Fitting a nanobody to an acyl carrier protein

A surface that mixes nonpolar side chains with acidic and polar groups poses a chemical problem: a binder must cover the former without stripping water from the latter and giving nothing in return. The acyl carrier protein from Hyalangium presented such a surface, spread over helices and loops, to a nanobody of 119 residues. All structures and changes in binding described here were computed, and none was measured.

Target sequence: MHRLEPAPRRGPALDRDELVAWMQDAIREIRLDLSREQVEEEASLVHDLGFDSLALEGLMARVKARFPSVDLTPWYMRAAQHGQDSLATLVDFLLQMDARNPPREGDET

Starting nanobody: QVQLVESGGGLVQAGGSLRLSCAASGSKNEILFEGWYRQAPGKQRELVAAIPPIGSGTYADSVKGRFTISRDNAKNTVYLQMNSLKPGDTAVYYCNLLELRRGEYLSYWGQGTQVTVSS

Folding the sequences together gives this model.
């Protein structure tokens, strides 16, 4: 017995490896000089990759387009407080938000 | 470098409204967000709302639909319109500005303004 399937509650689970690859592509669209391999999961967007505020907002616009309900402010505050602004922290934040805050928009009303 | 001056707090009945203001001076660098946090006695400080220099605000789930953050760029001031206030909104509200300067994140805070919601 694999799963109970009464009614759909959510879409498929997020795949971390796919999200990492997608994010690397998005970063490279903003920074055309970087290869996917150079955009390491643990590299700081600001300190290592040289993102300025316009580049950060460009990346976050892509994230919001894919995750329209996401609130990115907690990620920014953690980045400022602890210097943890890598691709990995953003991916893990998105995975955590999806797990903690299932889709609310119109599903249960 | 950056100074934040909050105003607009006070005592209000449940169901009422308040508008908080946060005036910033000296903030001409790469601003990432401005926003509001709150802290009730005995609780951790929590994010309420934030707004980028250009674009729409984002909100904690507990205030969505009731609170609206906005910016007046000419006055370098961020507002928090708080409607349908509940006793659970009682807290000290802190203005926050996050900037990027020379590749470093810098966070600035106001001294806080008390909001008290009574029944």
């Amino acid at each position: 017995m694999h799963r109970l399937e009464p009614a759909p509650r959510r879409g498929p689970a997020l795949d971390r490896d796919e999200l990492v690859a997608w994010m690397q592509d998005a970063i490279r669209e903003i920074r055309l000089d970087l290869s996917r391999e150079q955009v390491e999961e643990e590299a700081s967007l600001v300190h290592d990759l040289g993102f300025d505020s316009l580049a950060l907002e460009g990346l976050m616009a892509r994230v919001k387009a894919r995750f329209p309900s996401v609130d990115l402010t907690p990620w920014y505050m953690r980045a400022a407080q602890h210097g943890q602004d890598s691709l990995a922290t953003l991916v893990d934040f998105l995975l955590q938000m999806d797990a903690r805050n299932p889709p609310r928009e119109g599903d249960e009303t | 470098q950056v100074q934040l001056v909050e105003s607009g707090g006070g005592l209000v009945q449940a169901g009422g409204s308040l508008r908080l203001s946060c005036a910033a001076s000296g903030s001409k660098n790469e601003i990432l967000f401005e926003g509001w946090y709150r802290q009730a006695p005995g609780k951790q400080r929590e994010l309420v709302a934030a707004i980028p220099p250009i674009g729409s605000g984002t909100y904690a789930d507990s205030v969505k639909g009731r609170f609206t953050i906005s910016r007046d760029n000419a006055k370098n001031t961020v507002y928090l319109q708080m409607n349908s206030l509940k006793p659970g909104d009682t807290a000290v509200y802190y203005c926050n500005l996050l900037e990027l300067r020379r590749g470093e994140y810098l966070s600035y805070w106001g001294q806080g303004t008390q909001v008290t919601v009574s029944s």

Residues were numbered sequentially along each chain, without an antibody numbering scheme. Each candidate carried mutations in the nanobody and was compared with the reference, the best design up to that point. At the outset, the binding loops CDR1 and CDR3 lay against the target, assisted by the framework residues Tyr37 and Leu47.

The interface after Tyr105Trp, in CDR3, was predicted to be more stable. Tyrosine had packed against target Val46, Ala79, Ala80 and Asp85, with a hydrogen bond to Asp85. As the pose shifted, tryptophan kept all of these and also reached Leu56, Trp75 and Tyr76. Its indole ring probably filled this largely nonpolar site better while still supplying a hydrogen-bond donor. This candidate became the reference.

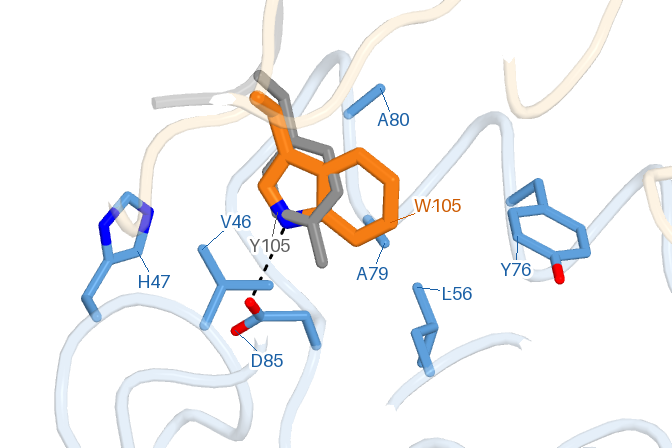
Tyr105Trp near target Val46, Leu56, Tyr76 and Asp85, with the old side chain gray, the new one orange and target residues blue. The close-ups each come from a single predicted structure, whose polar contacts are dashed; a bond that most other predictions lack is treated as absent in the text.

According to the structural model, Gly103Leu in CDR3 left binding essentially unaffected. Both residues bonded to target His47 through the backbone, and the added side chain found no packing partner. Binder Leu100 lost contact with target Ser53 and Leu56. The reference stayed.

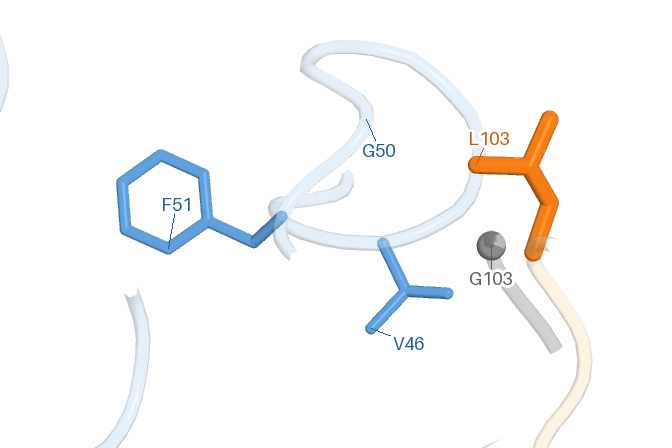
Gly103Leu beside target Val46, Gly50 and Phe51.

The binder bearing Pro53Thr, in CDR2, was expected to engage the target about as tightly as the reference. Proline had rested on target Glu57 and Tyr76, whereas threonine only grazed Glu57, and binder Thr58 lost a hydrogen bond to target Thr73. These contacts seemed to matter little, and the mutation was not kept.

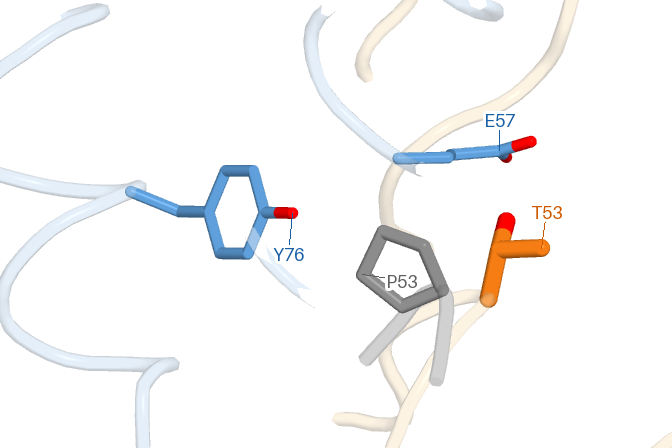
Pro53Thr beside target Glu57 and Tyr76.

With Pro53Leu, predicted affinity roughly matched that of the reference. Leucine preserved the packing on target Glu57 but not on Tyr76. Since neither a polar nor a larger nonpolar replacement made much difference, the position appeared tolerant. Proline remained.

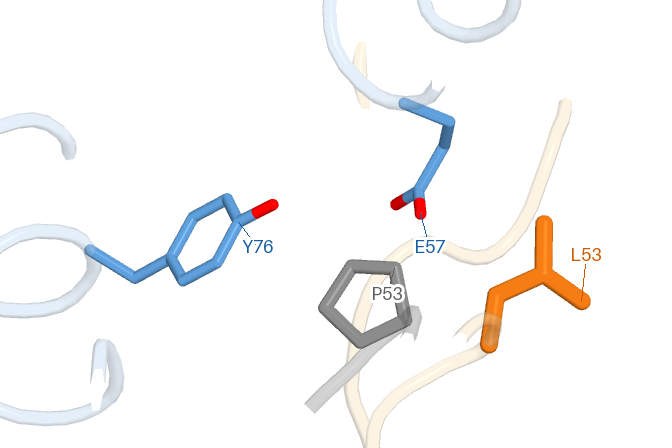
Pro53Leu beside target Glu57 and Tyr76.

After Glu30Asp + Leu32Val + Phe33Leu in CDR1 + Ile54Gly in CDR2, the modelled interface was more stable. Asp30 kept a hydrogen bond to target Ser53 but lost the one to its backbone. Val32 retained Ser53 and released Glu57, Leu33 retained Thr73 and Tyr76 and released Met77, and Gly54 gave up Ala61. Meanwhile binder Ala50 and Trp109 gained packing on target Thr73 and Met77, respectively. Smaller side chains may have let the surfaces settle together, though no single mutation could be credited. All four entered the reference.

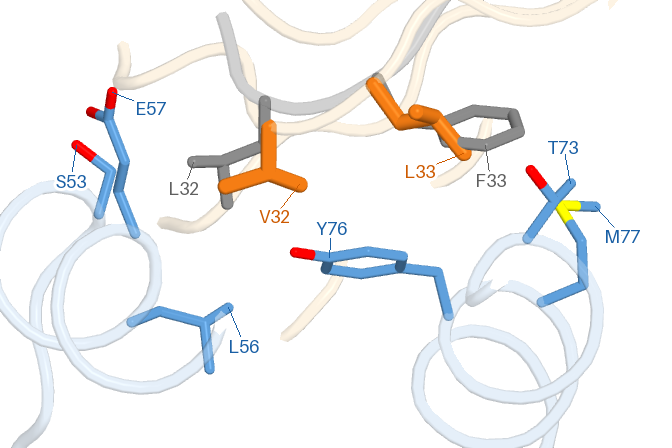
Phe33Leu and Leu32Val near target Ser53, Glu57, Thr73, Tyr76 and Met77.

In the model, Ala50Ile in CDR2 decreased binding. Isoleucine extended alanine's contact with target Thr73 to Met77, but binder Leu33 lost Thr73 and Trp109 lost Met77. The branched side chain apparently displaced its neighbors, and alanine was retained.

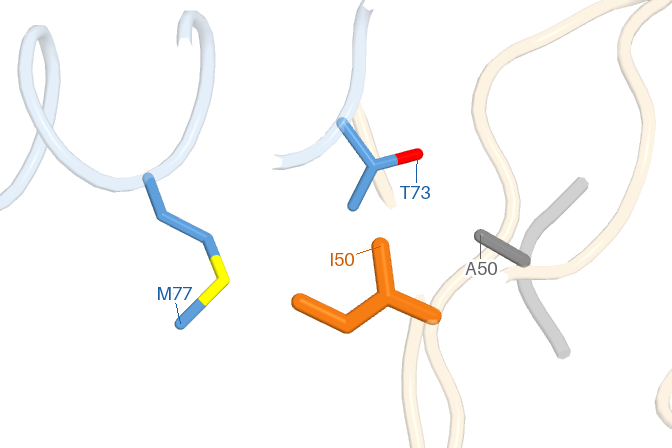
Ala50Ile beside target Thr73 and Met77.

The binder bearing Leu100Phe, in CDR3, was predicted to engage the target far less tightly. Leucine had fitted against target Val46 and Asp52. With phenylalanine, the complex could not be modelled reliably, so there were no new contacts to interpret. The rigid ring may have been too bulky, and the candidate was discarded.

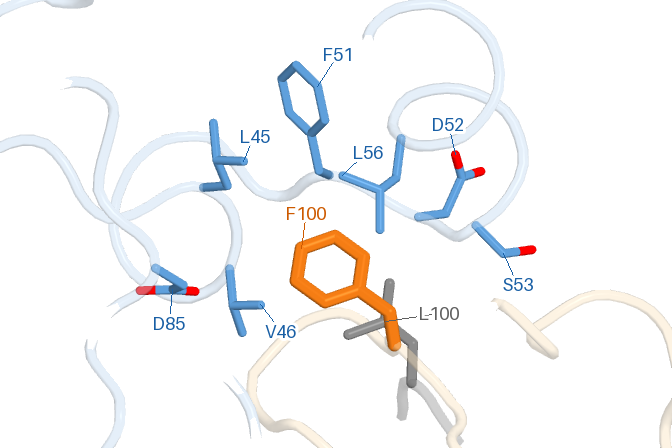
Leu100Phe near target Val46, Phe51, Asp52 and Leu56.

For Gly103His, computed affinity was about level with the reference. Glycine had only brushed target Val46 and His47 in the reference model, while histidine bonded to the Val46 backbone and packed on Gly50. Losses of packing by binder Leu47 and Trp109 perhaps offset this, and the reference was unchanged.

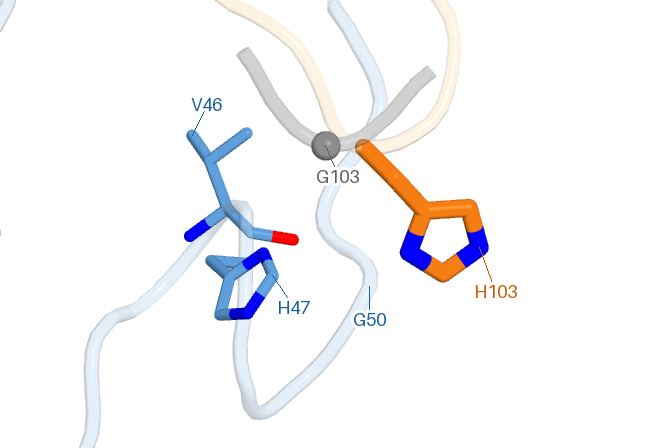
Gly103His beside target Val46, His47 and Gly50.

The interface after Asn96Met + Leu98Val + Glu104Trp + Trp105Val, all in CDR3, was predicted to be less stable. The pose shifted, and Trp104, replacing a glutamate that had skimmed target Val46, took over every contact of the former Trp105. Val105 made no lasting contact, Met96 was as marginal at target Met77 as asparagine had been, and Val98 kept Ala80 but lost Tyr76. The site evidently attracted an indole, but displacing the loop or shortening residue 98 may have carried a cost. None of the mutations was kept.

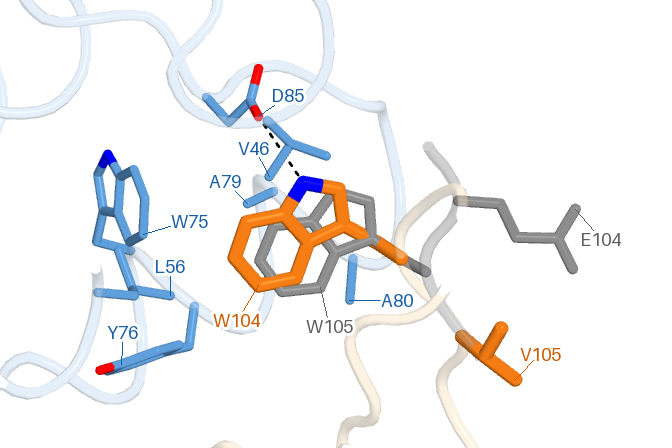
Glu104Trp and Trp105Val near target Val46, Trp75, Tyr76 and Asp85, with the old binder laid onto the new pose.

According to the structural model, Trp105Arg decreased binding. Arginine abandoned the tryptophan's site, bonding to the backbone of target Ala80 and lying against His82 and Gly83. The pose moved, and binder Leu33 exchanged target Thr73 and Tyr76 for Met77. A flexible, charged side chain seemed a poor substitute for a broad ring, even with Asp85 nearby. Tryptophan stayed.

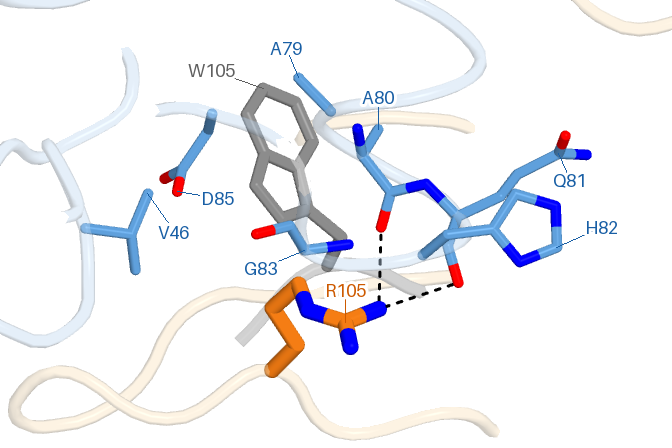
Trp105Arg near target Ala80, His82, Gly83 and Asp85.

The binder bearing Val32Ile was expected to hold the target about as tightly as the reference. The side chain traded packing on target Ser53 for Tyr76. Binder Gly103 regained its backbone bond to target His47, while Ala50 and Trp109 lost their packing. With no net gain, valine remained.

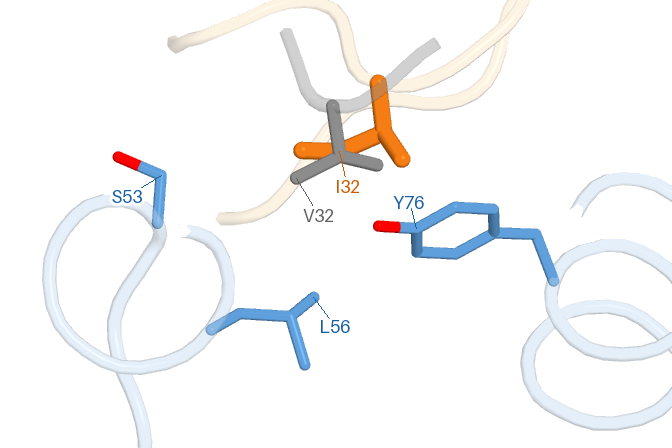
Val32Ile among target Ser53, Leu56 and Tyr76.

With Val32Ala + Leu100Thr, predicted affinity approximately matched the reference. Residue 32 moved its contact from target Ser53 to Tyr76. Thr100 kept leucine's packing on Val46 and Asp52, added Leu56 and formed hydrogen bonds with Ser53. Such bonds must first repay the cost of displacing water, which may explain the lack of gain, although the two mutations could also have offset each other. The pair was not adopted.

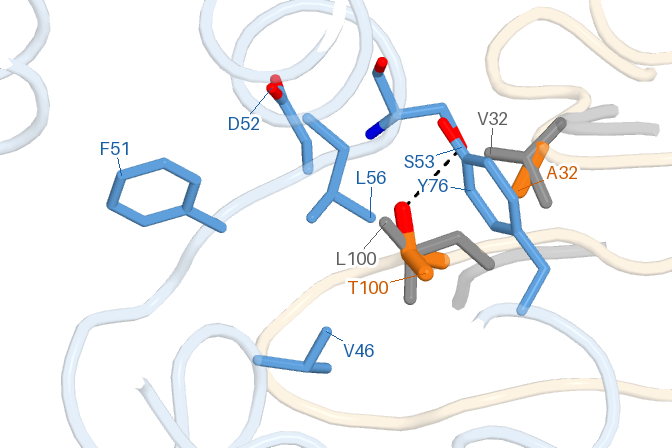
Leu100Thr and Val32Ala near target Val46, Asp52, Ser53, Leu56 and Tyr76.

After Val32Tyr, the computed interface was less stable. Valine's contact with target Ser53 disappeared, and tyrosine established no steady replacement. Its ring probably did not fit the available space, and gains by binder Leu100 and Gly103 did not compensate. The candidate was set aside.

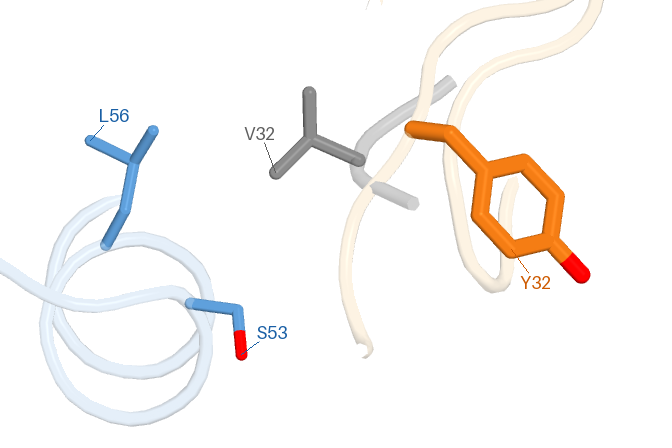
Val32Tyr beside target Ser53 and Leu56.

In the model, Thr58Lys in CDR2 + Leu100Tyr decreased binding greatly. Threonine had been only lightly in touch with target Asp71 and Thr73, and leucine had packed on Val46 and Asp52. No dependable pose emerged for the mutant. The earlier phenylalanine result made the ring at position 100 the likelier cause, although lysine was not tested alone. Neither was kept.

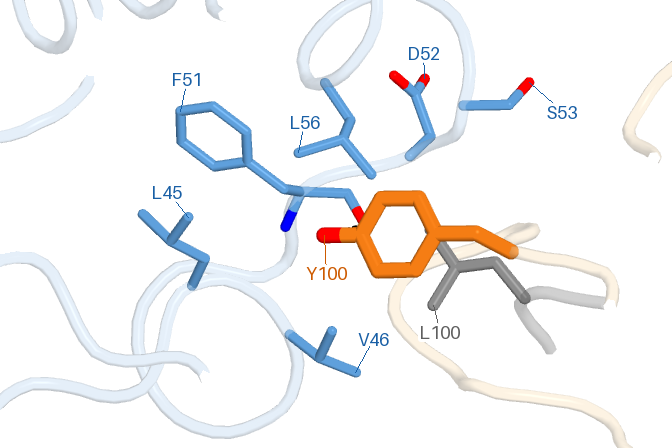
Leu100Tyr near target Val46, Phe51, Asp52 and Leu56.

The binder bearing Val32Ala alone was predicted to engage the target far more tightly. Where valine had packed on target Ser53, alanine only brushed Ser53, Leu56 and Tyr76. Binder Asp30, however, now packed against target Asp52, despite their like charges, and gained a bond to the Ser53 backbone. Removing bulk probably allowed CDR1 to seat more closely. The result also suggested that Leu100Thr had cancelled this benefit in the earlier pair. This candidate became the reference.

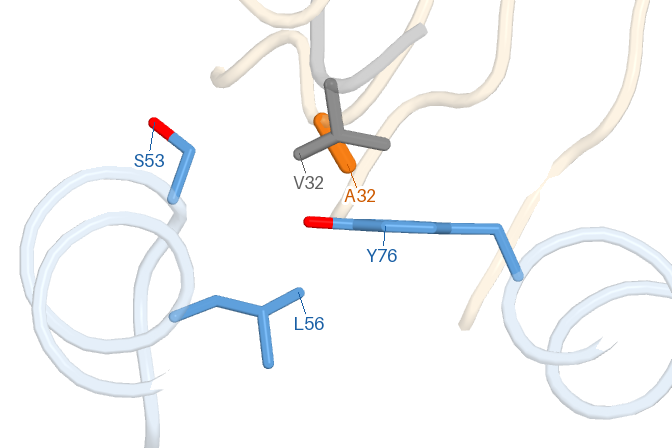
Val32Ala among target Ser53, Leu56 and Tyr76.

For Asp30Gly + Thr58Ala, computed affinity fell far below the reference. Glycine removed the charge clash with target Asp52, but also the packing there and the hydrogen bonds to Ser53. Ala58 packed on target Thr73, which threonine had only skimmed. The pose shifted, and binder Ile31 lost its backbone bond to Ser53. Disruption around Ser53 was the likelier cause, though the mutations were not separated. The reference stood.

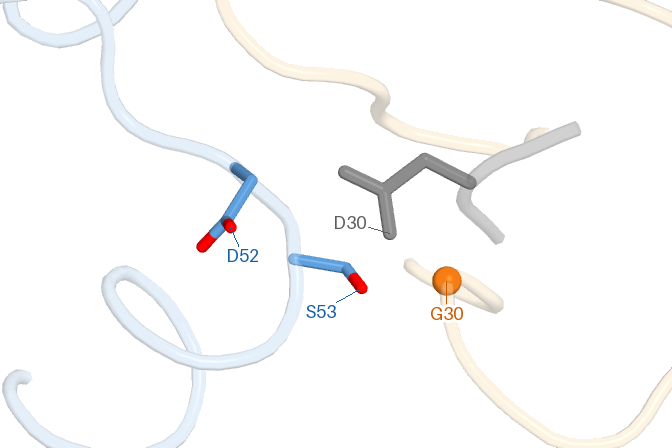
Asp30Gly beside target Asp52 and Ser53.

The interface after Trp105Tyr was predicted to be far less stable. Tyrosine still bonded to target Asp85 but no longer reached Leu56, Trp75 or Tyr76, and binder Ile31 and Leu98 also lost contacts. This reversion supported the inference that the indole's wider coverage mattered, and tryptophan was retained.

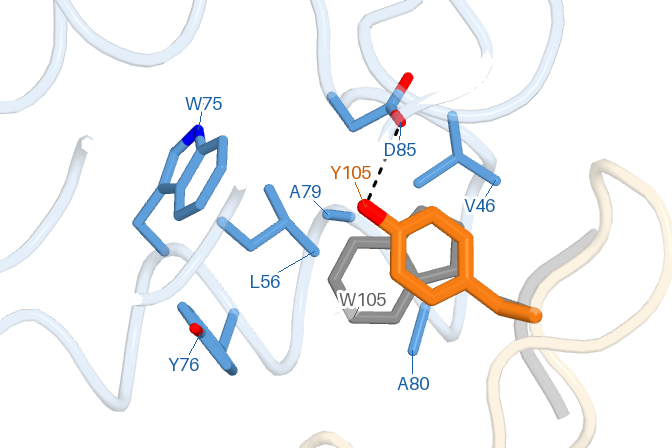
Trp105Tyr near target Leu56, Trp75, Tyr76 and Asp85.

According to the structural model, Asp30Glu decreased binding. Glutamate remained close to target Asp52 and bonded to the Ser53 backbone, but lost aspartate's packing and side-chain bond with that serine. Binder Ile31 lost its bond to Ser53 as well. With the charge unchanged, the extra methylene group probably spoiled the geometry. Aspartate stayed.

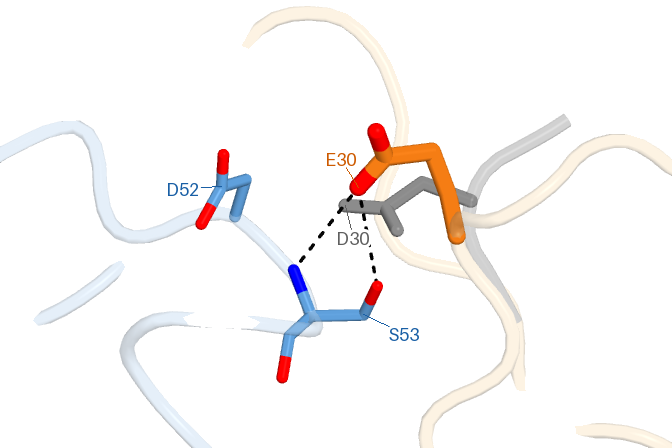
Asp30Glu beside target Asp52 and Ser53.

The binder bearing Gly103Lys + Ser107Glu, both in CDR3, was expected to engage the target more tightly. Lysine lost glycine's backbone bond to target His47 and only grazed Val46, His47 and Gly50. Glu107 packed against and hydrogen-bonded to target Gln81, where serine had made no lasting contact. A carboxylate is a good partner for an amide, making this a plausible source of the gain, but neither mutation was tested alone. Both were kept.

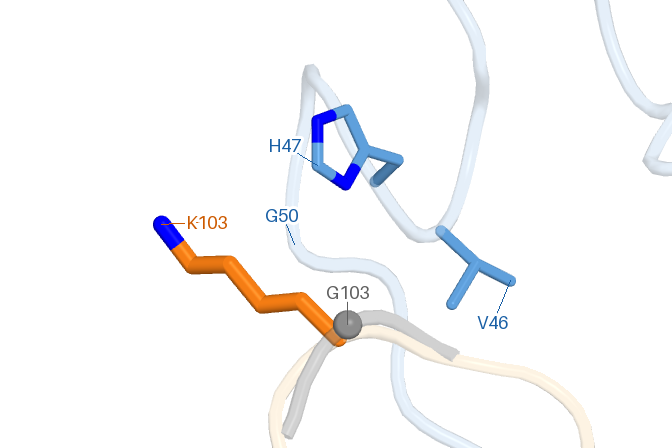
Gly103Lys beside target Val46, His47 and Gly50.

That candidate was the best overall, with a confidently modelled interface and predicted binding far stronger than at the start. It carried Glu30Asp + Leu32Ala + Phe33Leu + Ile54Gly + Gly103Lys + Tyr105Trp + Ser107Glu.

Final nanobody: QVQLVESGGGLVQAGGSLRLSCAASGSKNDIALEGWYRQAPGKQRELVAAIPPGGSGTYADSVKGRFTISRDNAKNTVYLQMNSLKPGDTAVYYCNLLELRRKEWLEYWGQGTQVTVSS

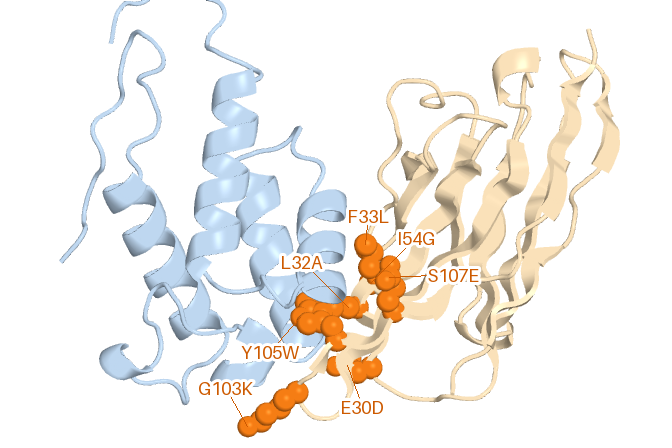
The final complex, with the target pale blue, the binder pale orange and side chains that differ from the start as orange spheres.

For this target, the predictions favored tryptophan at binder position 105, covering the target's nonpolar patch around Val46, Leu56, Trp75 and Tyr76 while bonding to Asp85. They favored a short hydrogen-bonding aspartate at binder position 30 and a small alanine at 32, which together seated CDR1 against target Ser53. Binder Leu33, Tyr37, Leu47, Ala50, Leu98 and Trp109 supplied packing along target Thr73, Tyr76, Met77 and Ala80, with Leu100 against Val46 and Asp52. Glutamate at binder position 107 possibly helped through target Gln81, while binder positions 53 and 103 tolerated varied side chains. The predictions disfavored aromatic rings at binder positions 32 and 100, added bulk at 50, a longer acid at 30, and tyrosine or arginine in place of the tryptophan.